# Mutations in a minibinder against a Paenibacillaceae phage tail assembly protein

Target sequence: MENYTLLRPIDFEGERVTEISYDLESLNGGDMLAIERQFLNTSNGNQYIMVKETTKEFQVYVLAKAAGKPVEFFFALKAQDFSQLTMRVNNFFIEAELATMAQAEQQS

Starting binder sequence: HERERGGEREREREREREEIIEIFEEQFRALSDFLEYAERRARNGDDPERSRRLARYVRTLLRDVRARMEEFLAQ

Folding the sequences together gives this model.
Amino acid sequence: MENYTLLRPIDFEGERVTEISYDLESLNGGDMLAIERQFLNTSNGNQYIMVKETTKEFQVYVLAKAAGKPVEFFFALKAQDFSQLTMRVNNFFIEAELATMAQAEQQS
Amino acid sequence: HERERGGEREREREREREEIIEIFEEQFRALSDFLEYAERRARNGDDPERSRRLARYVRTLLRDVRARMEEFLAQ
């Protein structure tokens, strides 16, 4: 479970939000398939994006699932907080890929 | 005026094709910038082993995007 304190608090659905709790490690394969389907259904052009994990839109869908919050909440964040949270998702996927590569290099 | 509609459909398909090409080009630009970042970190000694591994990963992504774009253009 991760906690992120907003640099720019916002009001969302009548509540002032100063922090966000989310858990990227809790996401399972079913969650990732649902996120991918959501991403592909948003725009026909998304089927041509090969590296969806590095796109901000996909990363927001991941955040929404990991935090149990609607996608609209993340789109309402101020730019600095949006950038910080999407970067955390980006790094989460990159670290997984790099760890896989490092392990394969040790075994070869 | 079916022929006029046929012409409009053809122009619409070409615009859609150009939009998809732009999506691929944007991916190339973003990944190329990411590759340069990773290579610069490696040269500067900022976690150089990890940075070189990141660069190799991004090069793989660039190859995949190019292959997909070539497949699309062959349609």

The 75-residue binder meets the phage tail assembly protein with two helices, covering two patches. Binder I20, I23, F24, Q27, L61, V65, R68 and F72 engage the stretch from target G45 to V51, much of it loop. Binder F34, R50, R53, L54, R56 and Y57 face a helical surface from target I94 to E105, where hydrophobic side chains lie among glutamates.

All structures and binding outcomes here are computational predictions, and none comes from an assay. Each mutant is compared with the parent sequence, the best design up to that point.

## 1. R50L+R53G+L54M

This binder variant is predicted to lose much of its affinity, and the parent sequence stays. In the parent, R50 and R53 form salt bridges with target E95 and E105, and all three residues touch target L98. The mutant has no reliable pose, plausibly because it sheds two charges and considerable packing surface at once.

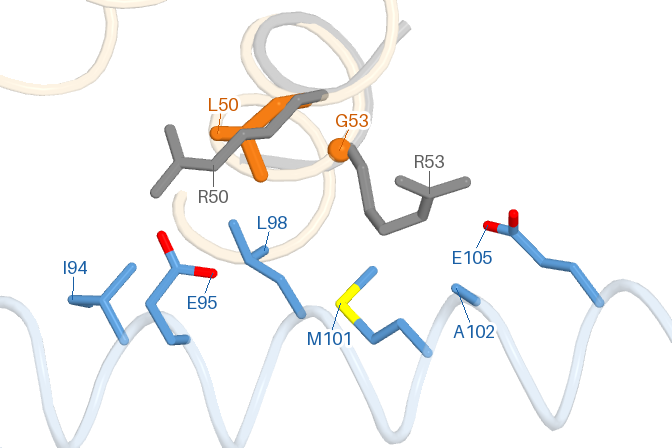
R53G and R50L on the parent's pose near target E95, L98 and E105, with old side chains gray, new ones orange and target residues blue. These views use one predicted model apiece and draw its polar contacts as dashes; a bond that most other predictions lack is treated as absent in the text.

## 2. R41A+V58I+R68P

These substitutions enhance predicted affinity and are carried forward. Binder positions 41 and 58 make no lasting target contact before or after. R68 lay against target Y48 and M50, whereas P68 keeps only M50. Binder F24 gains contact with target M50, while F72 loses target Y48. These shifts do not clearly explain the gain, especially as proline usually disturbs a helix.

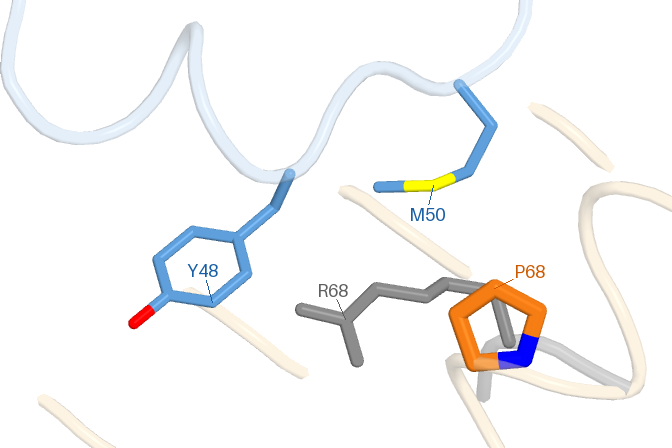
R68P beside target Y48 and M50.

## 3. F34W+R50N+R56M+Y57V

The predicted binding outlook is strongly negative, and the mutant is set aside. The parent's R50 and R56 pair with target E95 and E105, F34 rests on target I94, and Y57 covers target E97 and M101. The mutant cannot be placed with confidence. Valine may be too small to replace the tyrosine ring, and neither asparagine nor methionine can form a salt bridge.

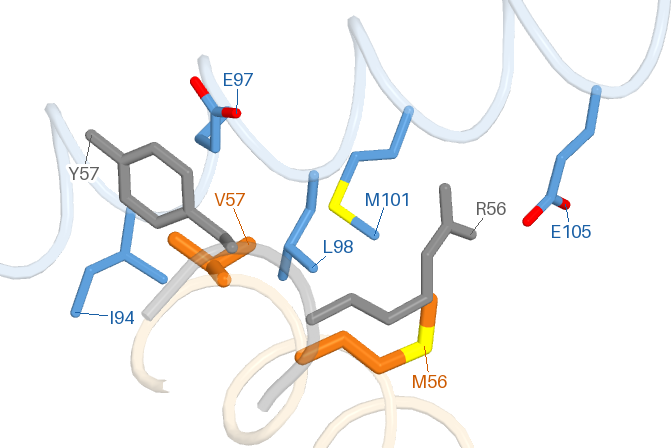
Y57V and R56M near target E97, M101 and E105.

## 4. Q27R+F34E+Y57Q+V65L

This variant's modeled binding falls far below that of the parent sequence, which is retained. Binder Q27 hydrogen-bonds to the backbone of target Y48 and M50, and V65 touches M50. No dependable complex emerges. Arginine may not reproduce the amide's geometry, while F34E and Y57Q put polar groups where rings covered target I94 and M101.

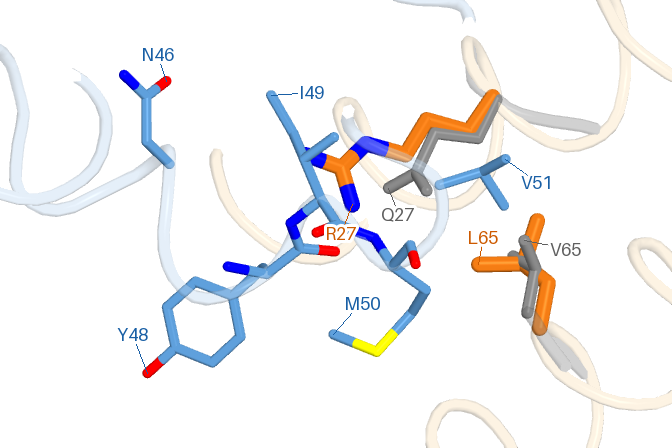
Q27R and V65L on the parent's pose, near target Y48, I49 and M50.

## 5. I20V+R53Q+L54F

When these mutations are modeled, the complex is greatly destabilized, so none is kept. Binder I20 contacts target Y48, R53 spans target L98, M101, A102 and E105, and L54 sits against L98. The new contacts are uncertain, but a rigid phenyl ring may fit poorly where two leucines met.

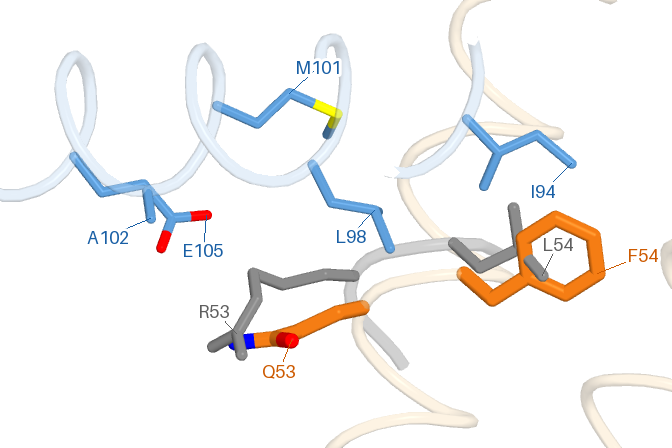
R53Q and L54F near target L98, M101, A102 and E105.

## 6. I20R+F24Y+L54Y+L61I

The expected effect on affinity is severely detrimental, and the parent sequence stands. All four original residues make hydrophobic contacts: I20 with target Y48, F24 with Y48 and M50, L54 with L98, and L61 with V51. Adding a charge and two hydroxyls to these surfaces could explain why no credible pose is found.

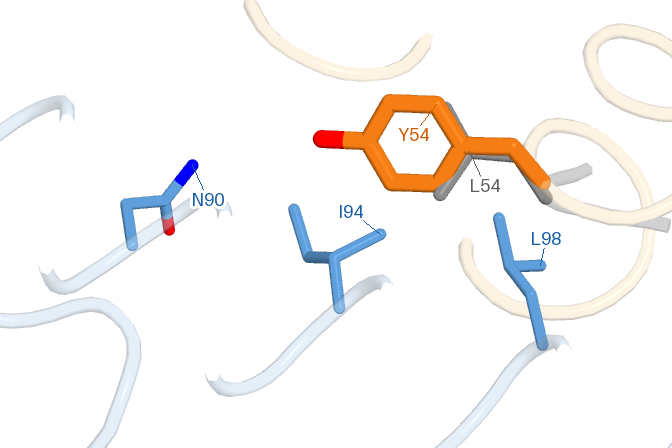
L54Y near target N90, I94 and L98.

## 7. I23V+F34S+R50E

This variant is predicted to lose affinity sharply and is dropped. Its placement is unresolved. Valine and serine offer less surface than binder I23 had for target G45 and Y48, or F34 for target I94. R50E also puts a negative charge opposite target E95, probably turning attraction into repulsion.

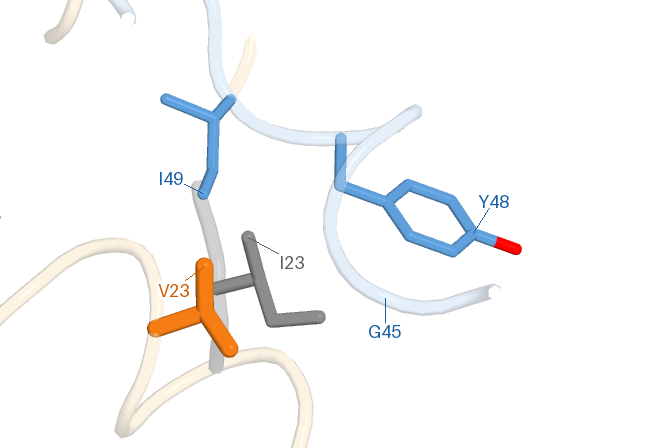
I23V near target G45, Y48 and I49.

## 8. L31H+P48V+D64K

These substitutions raise predicted affinity, and the mutant becomes the parent sequence. Binder L31 only grazed target V51, whereas H31 packs against it and hydrogen-bonds to target T54. A ring with polar nitrogens suits this pairing of valine and threonine. Binder position 48 stays clear of the target, and K64 brushes target M50 and V51, much as D64 brushed M50. The histidine is a plausible contributor, although it is not tested alone.

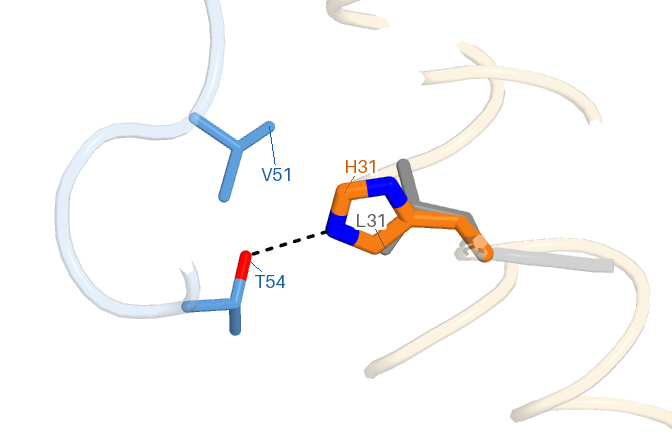
L31H beside target V51 and T54.

## 9. I20L+Q27F+R53L+L54F

The computed outlook for binding is very poor, leaving the parent sequence in place. No trustworthy pose is obtained. Phenylalanine cannot make the hydrogen bonds from binder Q27 to the target loop, and it may crowd target L98 from position 54. The mutant also alters the contact with target Y48 and removes a salt bridge to target E105, so the cause cannot be singled out.

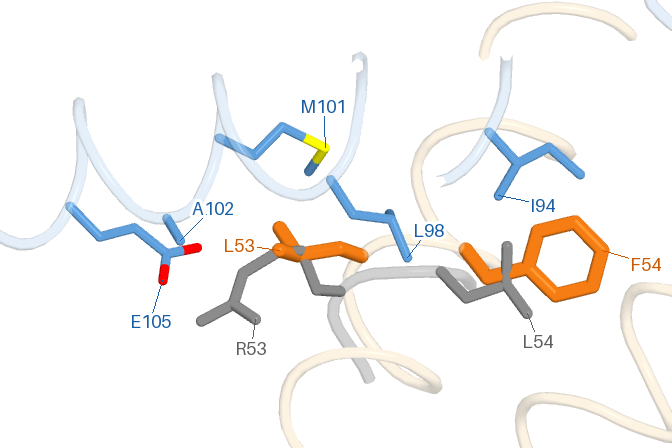
R53L and L54F on the parent's pose, near target L98, M101 and E105.

## 10. Q27Y+F34P+R53L+L54A

Predicted binding of this variant greatly underperforms the parent sequence, and it is discarded. With no settled pose, the explanation rests on the old contacts. Binder Q27 loses its backbone-binding amide, proline may distort the first helix opposite target I94, and alanine likely leaves a gap beside target L98.

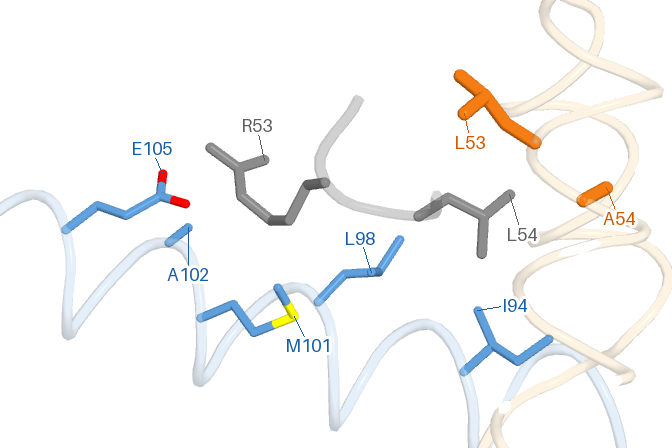
R53L and L54A on the parent's pose, near target L98, M101 and A102.

## 11. I20A+F24I+H31F+L54F

Modeling these mutations destabilizes the complex severely, and they are not retained. The binding geometry is uncertain. I20A and F24I shrink the binder side chains around target Y48, and H31F removes the group that bonds to target T54. L54F again puts a ring against target L98, suggesting that hydrophobicity alone is not enough there.

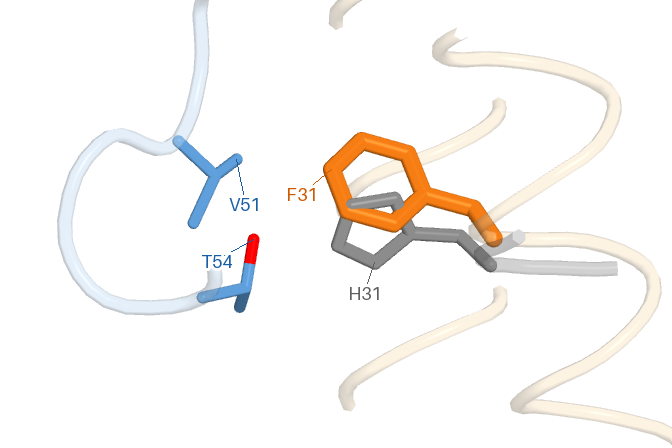
H31F beside target V51 and T54.

## 12. I20E+Q27L+R50F

The predicted effect on affinity is highly detrimental, so the parent sequence continues. The model gives no convincing arrangement. Leucine resembles binder Q27 in size but cannot hydrogen-bond to the target backbone through its side chain. R50F removes the charge paired with target E95, and I20E brings a carboxylate to the ring of target Y48.

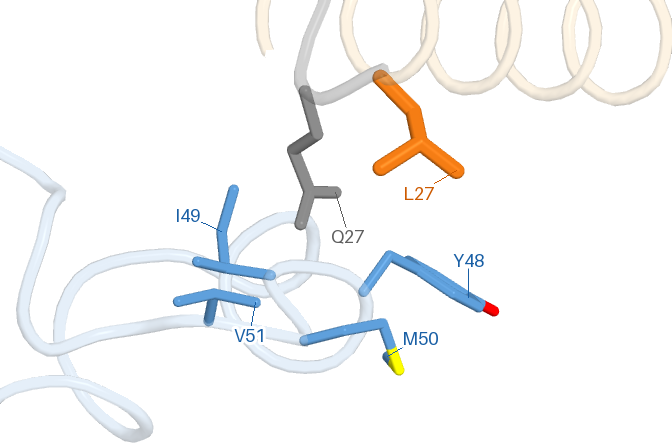
Q27L on the parent's pose, near target Y48, I49 and M50.

## 13. Q27L+R50Y+R53W+K64L

This variant suffers a large predicted loss of affinity and is set aside, with no reliable pose. Binder K64 had little target contact to lose. The likelier causes are the missing Q27 amide and the bulky, uncharged rings replacing the arginines that paired with target E95 and E105.

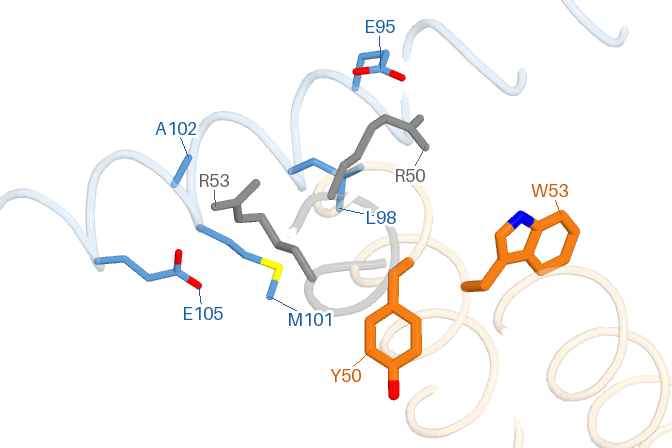
R50Y and R53W on the parent's pose, near target E95, L98 and E105.

## 14. Q27F+L54I+P68V

These substitutions greatly reduce predicted affinity and are not carried forward. The mutant's contacts cannot be assigned. L54I and P68V keep hydrophobic groups at the binder positions facing target L98 and M50, though their shapes differ. Q27F is the largest chemical change, again pointing to the hydrogen bonds with the target loop.

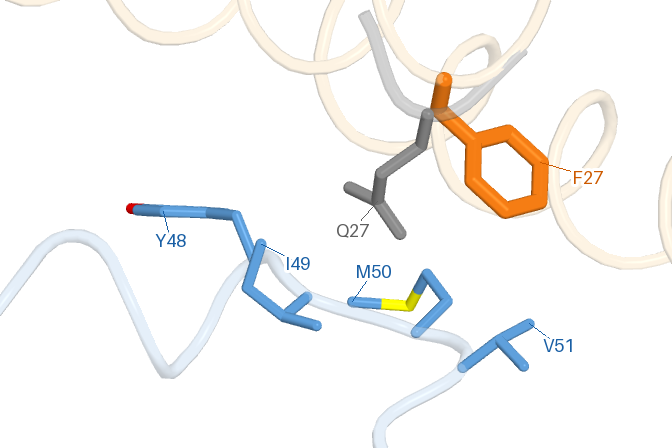
Q27F on the parent's pose, near target Y48, I49 and M50.

## 15. A30F+R53L+R56Q+P68G

The predicted binding outlook is positive, and this mutant becomes the parent sequence. Binder F30 reaches target T54, which A30 did not steadily touch. L53 keeps contact with target M101 and A102 but gives up L98, and Q56 now lies against M101. Both positions lose their salt bridges to target E105, so those pairings appear dispensable in this setting.

Binder G68 only skims target M50, but K64 now packs against that residue and hydrogen-bonds to its backbone, and F72 regains target Y48. These added contacts may outweigh the losses. The result also suggests that R53L was not the main problem in mutants 9 and 10.

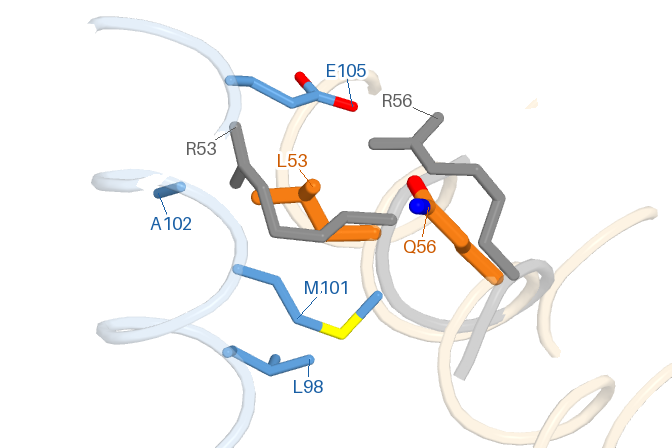
R53L and R56Q near target M101, A102 and E105.

## 16. I20T+T60R+A67R

This variant's modeled binding roughly parallels the parent sequence, which is kept. Binder T20, branched like isoleucine, still contacts target Y48. R60 adds a salt bridge to target E97 where T60 had no steady contact, and position 67 remains off the interface. The new charge pair brings no evident net gain.

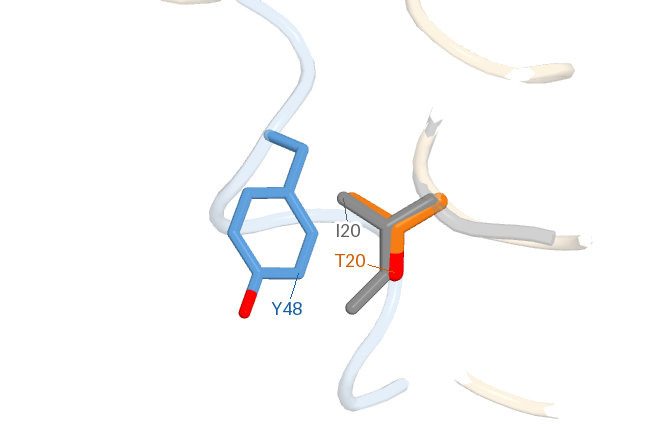
I20T beside target Y48.

## 17. Q27M+H31I+L53I

When these mutations are modeled, the complex is strongly destabilized, and the parent sequence remains. No pose is well supported. Binder Q27 and H31 lose the groups that hydrogen-bond to the target loop backbone and to target T54, which probably matters more than reshaping L53 against target M101 and A102.

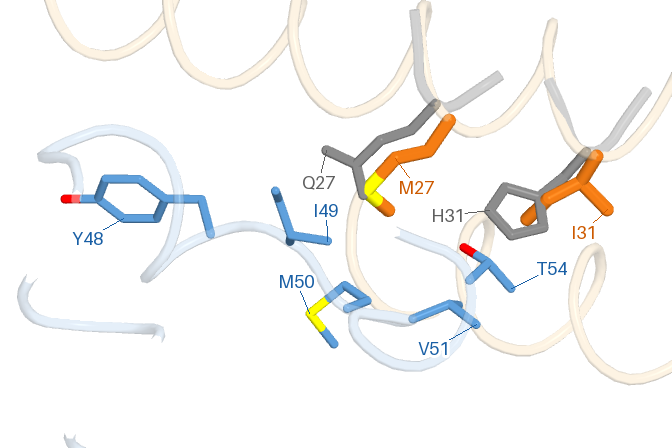
Q27M and H31I near target Y48, M50, V51 and T54.

## Final design and what the predictions favor

The best design is mutant 15, which builds on mutants 2 and 8. It differs from the start by A30F+L31H+R41A+P48V+R53L+R56Q+V58I+D64K+R68G. It is predicted to bind far better than the starting binder, and its interface is modeled with confidence.

Final binder sequence: HERERGGEREREREREREEIIEIFEEQFRFHSDFLEYAERAARNGDDVERSRLLAQYIRTLLRKVRAGMEEFLAQ

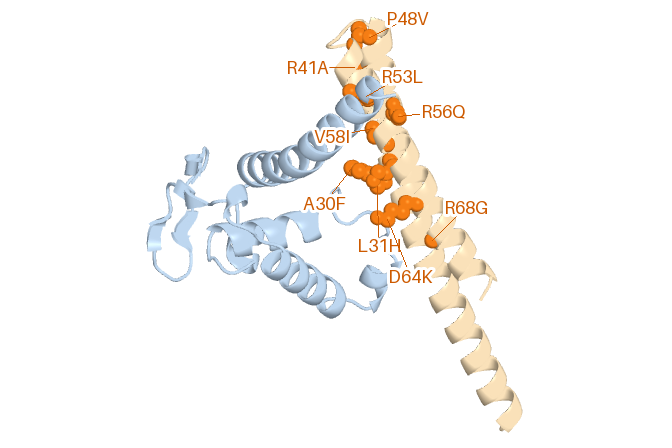
The final complex, with the target pale blue, the binder pale orange and side chains that differ from the start as orange spheres.

At the target loop, the predictions favor polar anchors surrounded by hydrophobic packing. Binder Q27 bonds to the backbone of target Y48 and M50, and K64 adds a bond to that of M50. Binder I20, I23, F24 and F72 surround target Y48, with threonine tolerated at position 20, and L61 covers target V51. Binder H31 supplies a hydrogen bond to target T54, and F30 adds ring packing there.

On the target's helical patch, they favor binder R50 opposite target E95, leucine at position 54 against L98, and the rings of F34 and Y57 against I94 and M101. Binder positions 53 and 56 can be uncharged while packing on target M101, with binder R52 pairing with target E105 in the final model.

The main changes to avoid are replacing the Q27 amide, removing the R50 charge and reshaping L54. Every mutant with a large predicted loss alters at least one of these three binder residues, and no improved mutant does. Shrinking the rings at binder positions 24, 34 and 57 also looks unfavorable. Because mutations always come in groups, each of these assignments remains an inference.